# Mutational analysis of an antibody Fv designed against UPF0235 protein FJW79_00780

The starting design was an antibody Fv modelled against one face of UPF0235 protein FJW79_00780, from Actinomycetota. All structures and effects on binding were computed, and none was measured.

Target sequence: MAGMALPPEVVAPHPDGVVVTVWVVPGASRDEVVGRHGGALRVRVTAPADGGRANRAAAALVARALGGEGGTVISGRASRRKRVVVAGVSAAAAAMRLQSVIGDG

Starting design: VH: QVQLQESGPGLVKPSETLSLTCTVSGGSISIRLVYWTWIRQSPGKGLEWIGHISHSGITYYNPSLKSRLTISIDTSKTQFSLKLSSVTAADTAIYYCVRTDLSEVVQIWGQGTMVTVSS VL: DIQMTQSPSSLSASVGDRVTITCQASQDISDDVNWYQQKPGKAPKLLIYDATSLQTGVPSRFSGSGSGTDFTFTISSLQPEDIATYFCQHDADGLSAFGGGTKVEIK

Folding the sequences together gives this model.
Amino acid sequence: MAGMALPPEVVAPHPDGVVVTVWVVPGASRDEVVGRHGGALRVRVTAPADGGRANRAAAALVARALGGEGGTVISGRASRRKRVVVAGVSAAAAAMRLQSVIGDG
Amino acid sequence: QVQLQESGPGLVKPSETLSLTCTVSGGSISIRLVYWTWIRQSPGKGLEWIGHISHSGITYYNPSLKSRLTISIDTSKTQFSLKLSSVTAADTAIYYCVRTDLSEVVQIWGQGTMVTVSS
Amino acid sequence: DIQMTQSPSSLSASVGDRVTITCQASQDISDDVNWYQQKPGKAPKLLIYDATSLQTGVPSRFSGSGSGTDFTFTISSLQPEDIATYFCQHDADGLSAFGGGTKVEIK
Repeated sequence: MAGMALPPEVVAPHPDGVVVTVWVVPGASRDEVVGRHGGALRVRVTAPADGGRANRAAAALVARALGGEGGTVISGRASRRKRVVVAGVSAAAAAMRLQSVIGDG
Repeated sequence: QVQLQESGPGLVKPSETLSLTCTVSGGSISIRLVYWTWIRQSPGKGLEWIGHISHSGITYYNPSLKSRLTISIDTSKTQFSLKLSSVTAADTAIYYCVRTDLSEVVQIWGQGTMVTVSS
Repeated sequence: DIQMTQSPSSLSASVGDRVTITCQASQDISDDVNWYQQKPGKAPKLLIYDATSLQTGVPSRFSGSGSGTDFTFTISSLQPEDIATYFCQHDADGLSAFGGGTKVEIK
């Protein structure tokens, strides 16, 4: 079982860093990266799904998991499936970090 | 308040290069999570996305135009530009420059400039 | 290389009618769809983003729905000021394309 790169739809290069496809579960008991949900990274956040709080929490969680400088939701703001741009990390480094995080799971 | 103004020749001869500049005033062009975008509108094709450029110079082009298209950014002049080579009558359109904010979902449009390709 | 197929190309309806416009993407684009209104002589105006979200200041009679490949734009009760051409647009994968547009007229 050789290490696998994440599918391109999960992590891809972006002009401002990387873009990560996430599946966000709001109102959870804790913030955590849970694993995969199809072509997305599954995350749980304690923040509720109103006023953009879940979006900000999910973006921050993903940025921390990748060792990035910050995160911003750029699509899917009203849906569970979102795209998040994370600054300060390469696509290769992000994929390696996520593989390690998901692998601990 | 950020404003965008298109400039360039209104008439271009067939086979020549269409060249337009968008001047950005009232704010910085070196801003993250913004695409500096060209869109055109013609009677035959309606609205057509041409392409966009980030502040770091990374470009994404409409595949149907890519072979003839260059979009550039000049942060010192607070401008971005469009060059479309080998033009034909099909390139006759109103050309818009647009600031597309990916974070706050705000768009700022130029007023548009008419370019006619004719002998 | 994602195409947006918009229909109908034109329609005529009475004030108060429900108007429905559709767009179909050539592949799954999740909710990466925007809807625009364009009045004659003006630049397009963004009404709806992320398929379903109303832009600030847009009246609630405008709505969007759909996900994946099939998207719908609705005016629940057509008003005289809604005479315009409407466009869908995808902004998936760093690229974009517009639908062909729908000209809406009052009968």

Residues are numbered sequentially along each chain, without an antibody numbering scheme. Heavy-chain CDR-H1 and CDR-H2 gathered around the target's H14–D16 loop, with heavy-chain L33 also reaching target strand residues T72 and V85. CDR-H3 lay against target I74 and R77. The light chain met the polar, basic stretch from target S75 to R83, largely through aspartates. Each mutant was built from, and compared with, the incumbent, the best design up to that point.

## 1. Heavy-chain L102->W and S103->E

The calculation strongly disfavored heavy-chain L102->W with S103->E. Heavy-chain L102 had packed against target I74 and made a backbone hydrogen bond to target R77, while heavy-chain S103 only grazed the surface. The mutant could not be placed reliably. A bulky indole or a new charge beside target I74 may have been responsible.

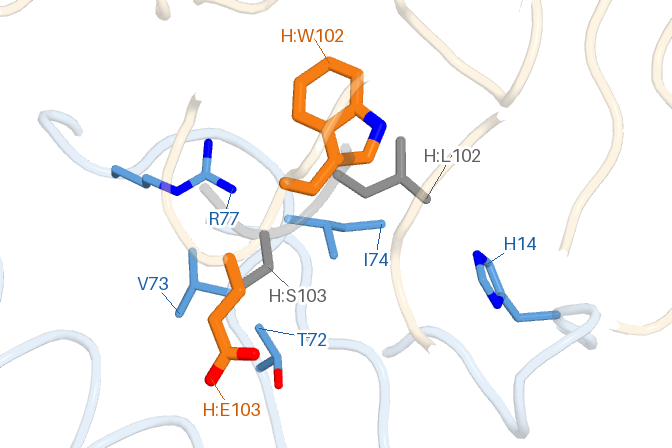
Heavy-chain L102->W and S103->E near target I74 and R77, with old side chains in gray, new ones in orange and target residues in blue. Throughout, dashed lines are the polar contacts of just the one model drawn; the text goes by what most predictions agree on, which may be fewer bonds.

## 2. Heavy-chain L33->G and S103->K

Heavy-chain L33->G with S103->K was also strongly disfavored. Heavy-chain L33 had rested on target D16, T72 and V85, with a backbone hydrogen bond to that aspartate. No dependable complex emerged. Glycine removes the packing side chain, and the lysine may have been repelled by target R77.

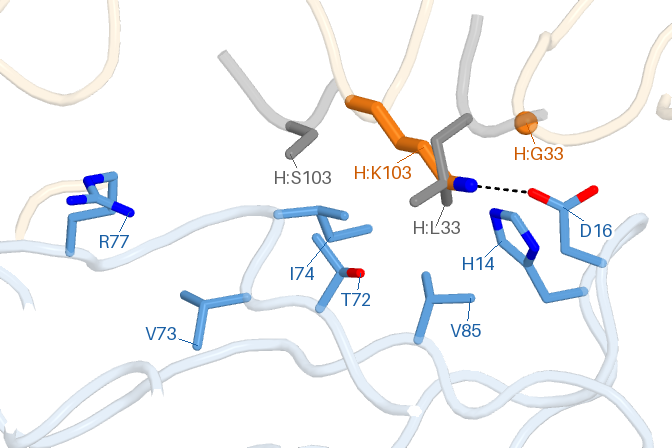
Heavy-chain L33->G and S103->K with target D16, T72, R77 and V85.

## 3. Heavy-chain S54->A and light-chain Y49->N

The calculation was indifferent to heavy-chain S54->A with light-chain Y49->N. Alanine packed on target P15 as serine had, suggesting that the hydroxyl was dispensable. The framework asparagine, like the tyrosine, only brushed target R77. Neither mutation was retained.

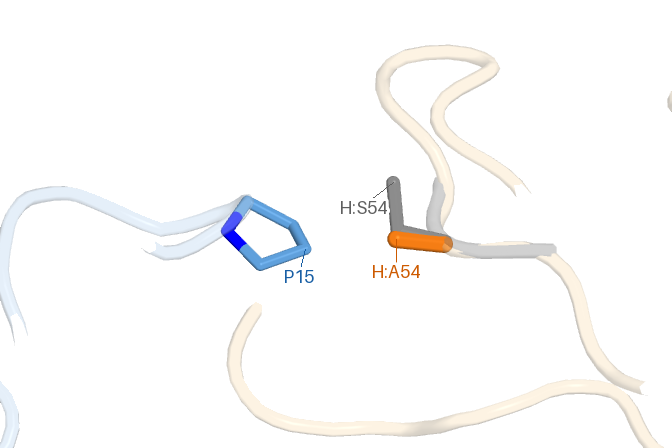
Heavy-chain S54->A beside target P15.

## 4. Heavy-chain Y35->M and light-chain D31->Q

Combining heavy-chain Y35->M with light-chain D31->Q was about neutral, and the incumbent stayed. Methionine gave up the tyrosine's hydrogen bond to target H14, whereas glutamine preserved the aspartate's bond to target S79. The former bond thus appeared expendable, and the latter seemed not to require a charge.

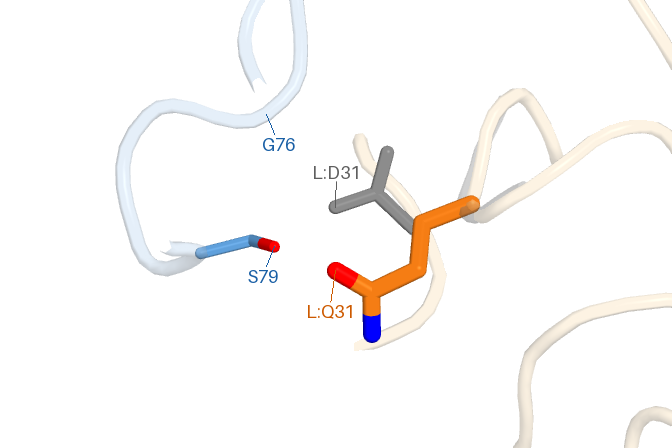
Light-chain D31->Q with target G76 and S79.

## 5. Heavy-chain R32->L and Y35->R

Heavy-chain R32->L with Y35->R was disfavored by the calculation. Leucine still packed on target D16, but the new arginine found no stable contact to replace the bond to target H14. Since mutant 4 had tolerated losing that bond, likelier causes were the removal of a positive charge near target D16 and E69, or a poor fit of the new arginine.

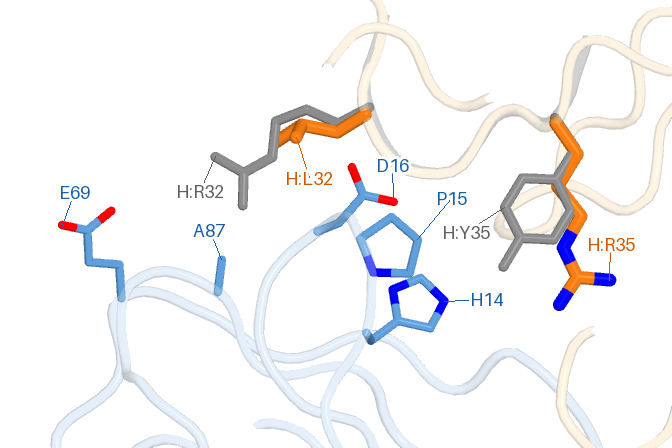
Heavy-chain R32->L and Y35->R with target H14, D16 and E69.

## 6. Heavy-chain L33->V and light-chain D50->G

Pairing heavy-chain L33->V with light-chain D50->G was heavily disfavored. Light-chain D50 had packed on target S75 and held target R77 through a salt bridge and a hydrogen bond to its backbone. The mutant's placement was uncertain. Glycine cannot supply those side-chain interactions, and valine may have been too short to match the leucine's reach to target T72 and V85.

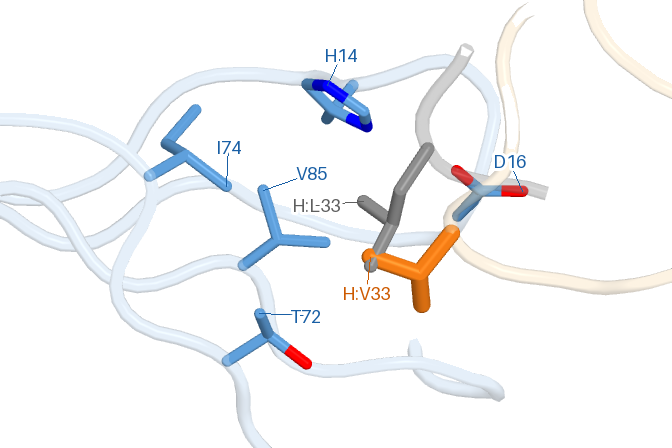
Heavy-chain L33->V with target D16, T72 and V85.

## 7. Heavy-chain Y60->M and light-chain D50->Y

The calculation disfavored heavy-chain Y60->M with light-chain D50->Y by a wide margin, and gave no trustworthy binding mode. One mutation removed an aromatic ring from target P15, and the other replaced the charge partner of target R77 with a large neutral group. Either could have unsettled the complex.

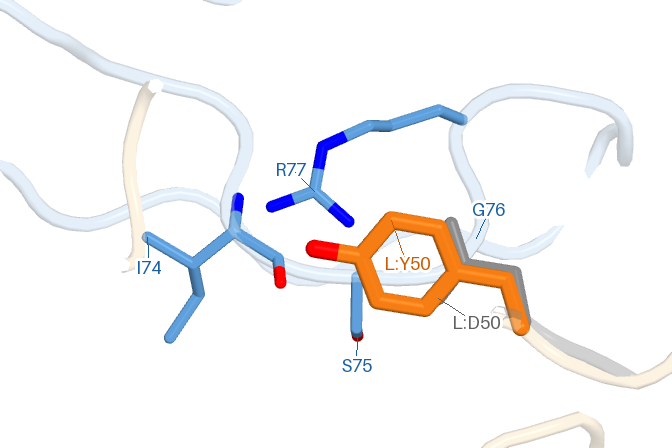
Light-chain D50->Y, overlaid on the incumbent's pose, with target S75, G76 and R77.

## 8. Heavy-chain I58->N and light-chain Y49->E

Heavy-chain I58->N with light-chain Y49->E was strongly disfavored, leaving the docking unresolved. The isoleucine had packed on target P15, whose nonpolar ring offers little to an amide. Glutamate near target R77 might seem complementary, but it also put a negative charge next to light-chain D50. The two effects could not be separated.

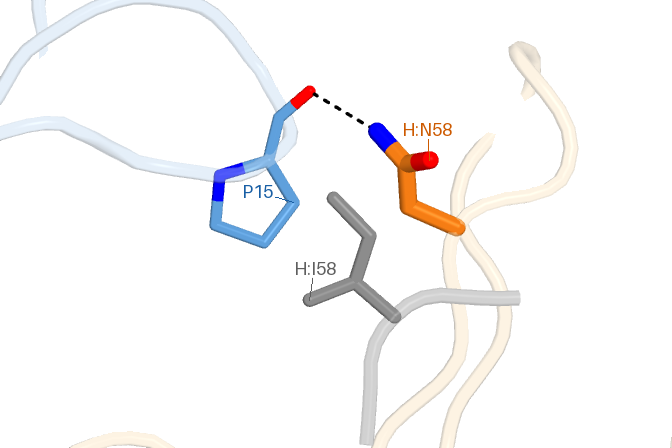
Heavy-chain I58->N beside target P15.

## 9. Heavy-chain I58->M and light-chain D50->S

The mutant carrying heavy-chain I58->M and light-chain D50->S was disfavored. Methionine maintained the packing on target P15, and serine hydrogen-bonded to target R77 without the salt bridge. Light-chain D31 moved from target S79 to the backbone of target G76 and A78. Light-chain D32 lost its salt bridge to target R83, and heavy-chain Y35 its bond to target H14. A neutral hydrogen bond apparently did not hold the interface as the carboxylate had.

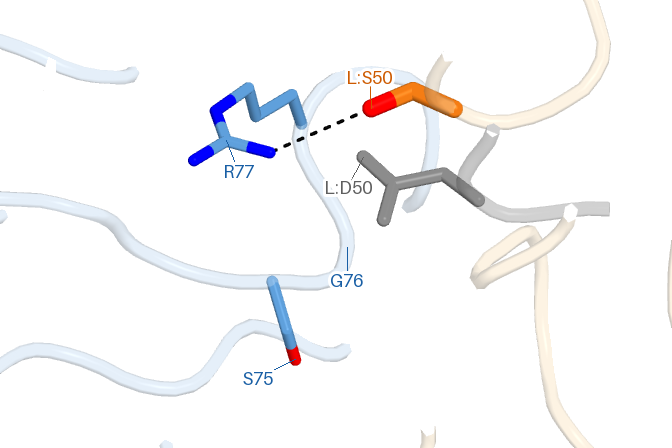
Light-chain D50->S with target S75, G76 and R77.

## 10. Heavy-chain S56->T and light-chain S30->Y

Heavy-chain S56->T with light-chain S30->Y was favored by the calculation, and this mutant became the incumbent. Threonine, like serine, scarcely reached target P15. Tyrosine exchanged the serine's hydrogen bond to target R81 for packing against it, while light-chain D32 lost a hydrogen bond to target S75. Aromatic rings lie well against arginine, making the tyrosine the likelier contributor, although it was not tested alone.

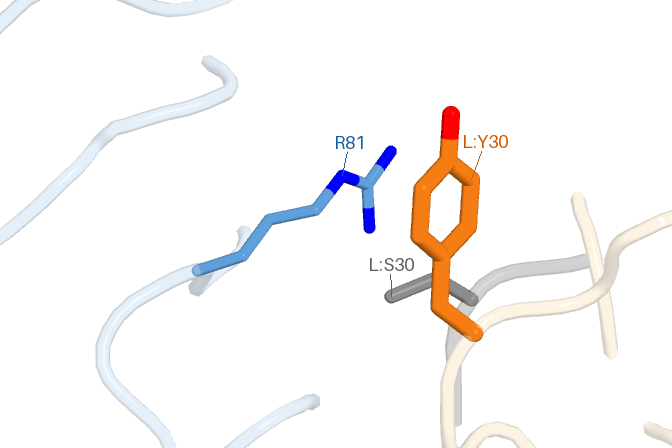
Light-chain S30->Y beside target R81.

## 11. Heavy-chain L33->H and light-chain Y30->D

Introducing heavy-chain L33->H and light-chain Y30->D was strongly disfavored. No reliable arrangement was found. Histidine is more polar than leucine and may have suited target T72 and V85 poorly. Aspartate removed the ring from target R81, and any charge attraction it offered did not rescue the pair.

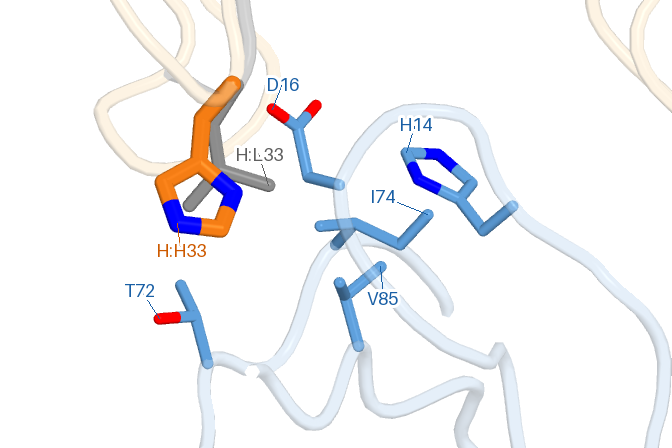
Heavy-chain L33->H, overlaid on the incumbent's pose, with target D16, T72 and V85.

## 12. Heavy-chain T56->V and light-chain D50->T

The calculation sharply disfavored heavy-chain T56->V with light-chain D50->T, and could not settle on a pose. In the incumbent, light-chain D50 bonded to the backbone of target G76 and R77 as well as forming its salt bridge. Losing that carboxylate seemed a likelier cause than a similarly sized replacement at the fringe of target P15.

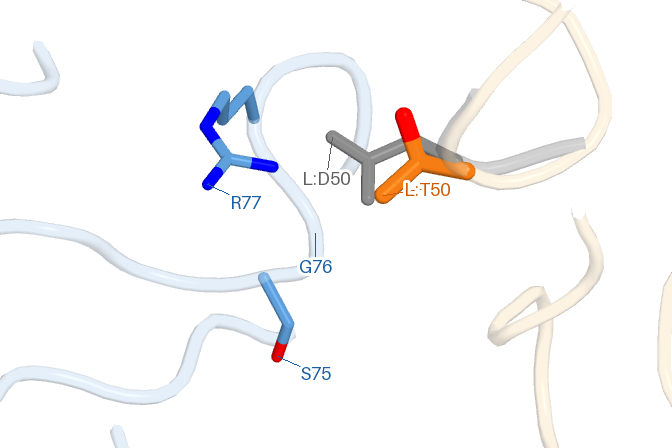
Light-chain D50->T, overlaid on the incumbent's pose, with target S75, G76 and R77.

## 13. Heavy-chain R32->Y and light-chain D50->W

Heavy-chain R32->Y with light-chain D50->W was likewise strongly disfavored, with no credible docked model. The arginine had only skimmed target D16 and A87 in the incumbent. Suspicion therefore fell mainly on tryptophan, which could neither balance the charge of target R77 nor accept hydrogen bonds from the loop's backbone.

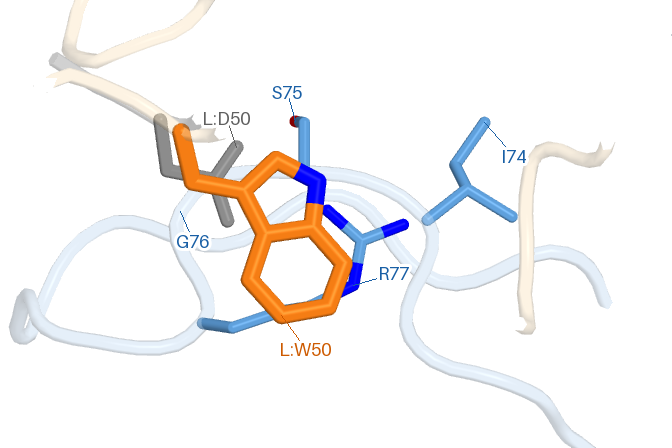
Light-chain D50->W, overlaid on the incumbent's pose, with target S75, G76 and R77.

## 14. Heavy-chain L102->D and V105->D

Together, heavy-chain L102->D and V105->D were heavily disfavored by the calculation. The leucine had packed on target I74 and the valine on target R77, and the mutant had no well-defined position. Despite the nearby arginine, carboxylates probably suited this patch poorly, since they sacrifice nonpolar packing and are costly to shield from water.

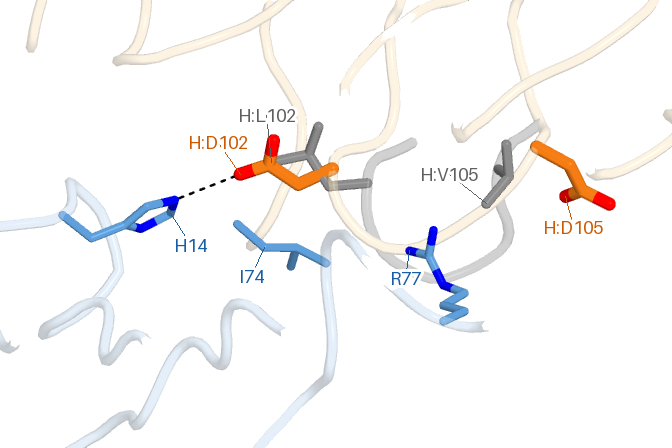
Heavy-chain L102->D and V105->D with target I74 and R77.

## 15. Heavy-chain S54->A and light-chain G94->Y

The calculation favored heavy-chain S54->A with light-chain G94->Y, and both were retained. Alanine again preserved the packing on target P15. The CDR-L3 glycine had made no lasting contact, whereas tyrosine packed on target P13 and hydrogen-bonded to its backbone. As the alanine had been part of a neutral pair in mutant 3, the tyrosine probably supplied the gain.

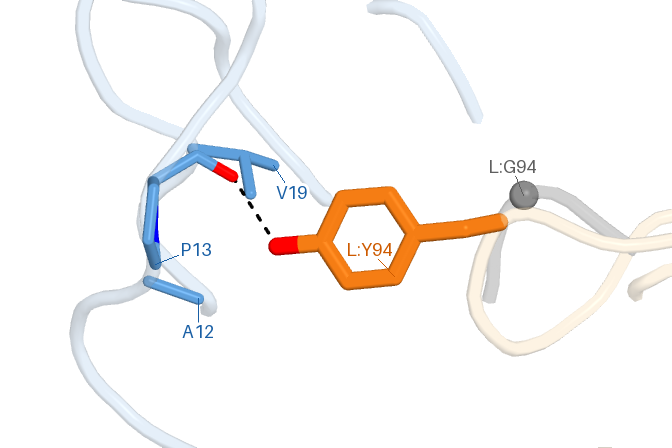
Light-chain G94->Y with target A12, P13 and V19.

## Final design and interface preferences

Mutant 15 was the best design overall, carrying heavy-chain S54->A and S56->T with light-chain S30->Y and G94->Y. The calculation strongly favored it over the start and modelled its interface with confidence, including a salt bridge from heavy-chain R32 to target E69.

Final sequence: VH: QVQLQESGPGLVKPSETLSLTCTVSGGSISIRLVYWTWIRQSPGKGLEWIGHIAHTGITYYNPSLKSRLTISIDTSKTQFSLKLSSVTAADTAIYYCVRTDLSEVVQIWGQGTMVTVSS VL: DIQMTQSPSSLSASVGDRVTITCQASQDIYDDVNWYQQKPGKAPKLLIYDATSLQTGVPSRFSGSGSGTDFTFTISSLQPEDIATYFCQHDADYLSAFGGGTKVEIK

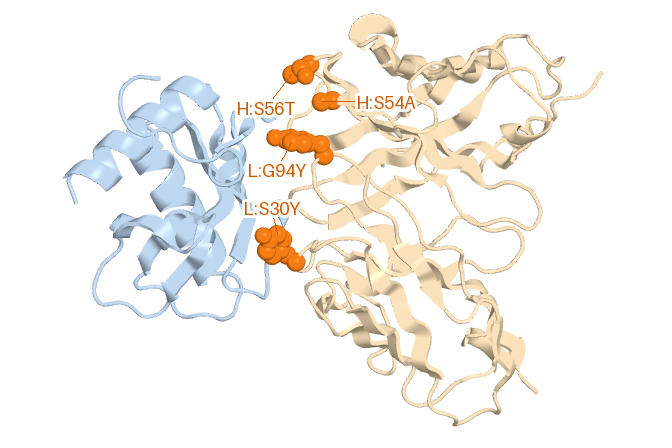
The final complex, with the target in pale blue, the binder in pale orange and side chains differing from the start as orange spheres.

Because mutations came in pairs, the preferences at individual positions were inferences. The predictions favored aspartate at light-chain 50, gripping the target's G76–R77 backbone and arginine charge; every mutant replacing it was disfavored. They also favored leucine at heavy-chain 33 against target T72 and V85, leucine at heavy-chain 102 against target I74, and valine at heavy-chain 105 against target R77. Target P15 was suited by the nonpolar surfaces of heavy-chain I58 and Y60, with serine or alanine at heavy-chain 54.

Both gains came with a new light-chain tyrosine, at position 30 against target R81 and at position 94 against target P13. Heavy-chain 35 accepted methionine and light-chain 31 accepted glutamine. The predictions argued against removing the light-chain 50 carboxylate, resizing the central leucines, or trading packing residues for acids simply because a target arginine lay nearby.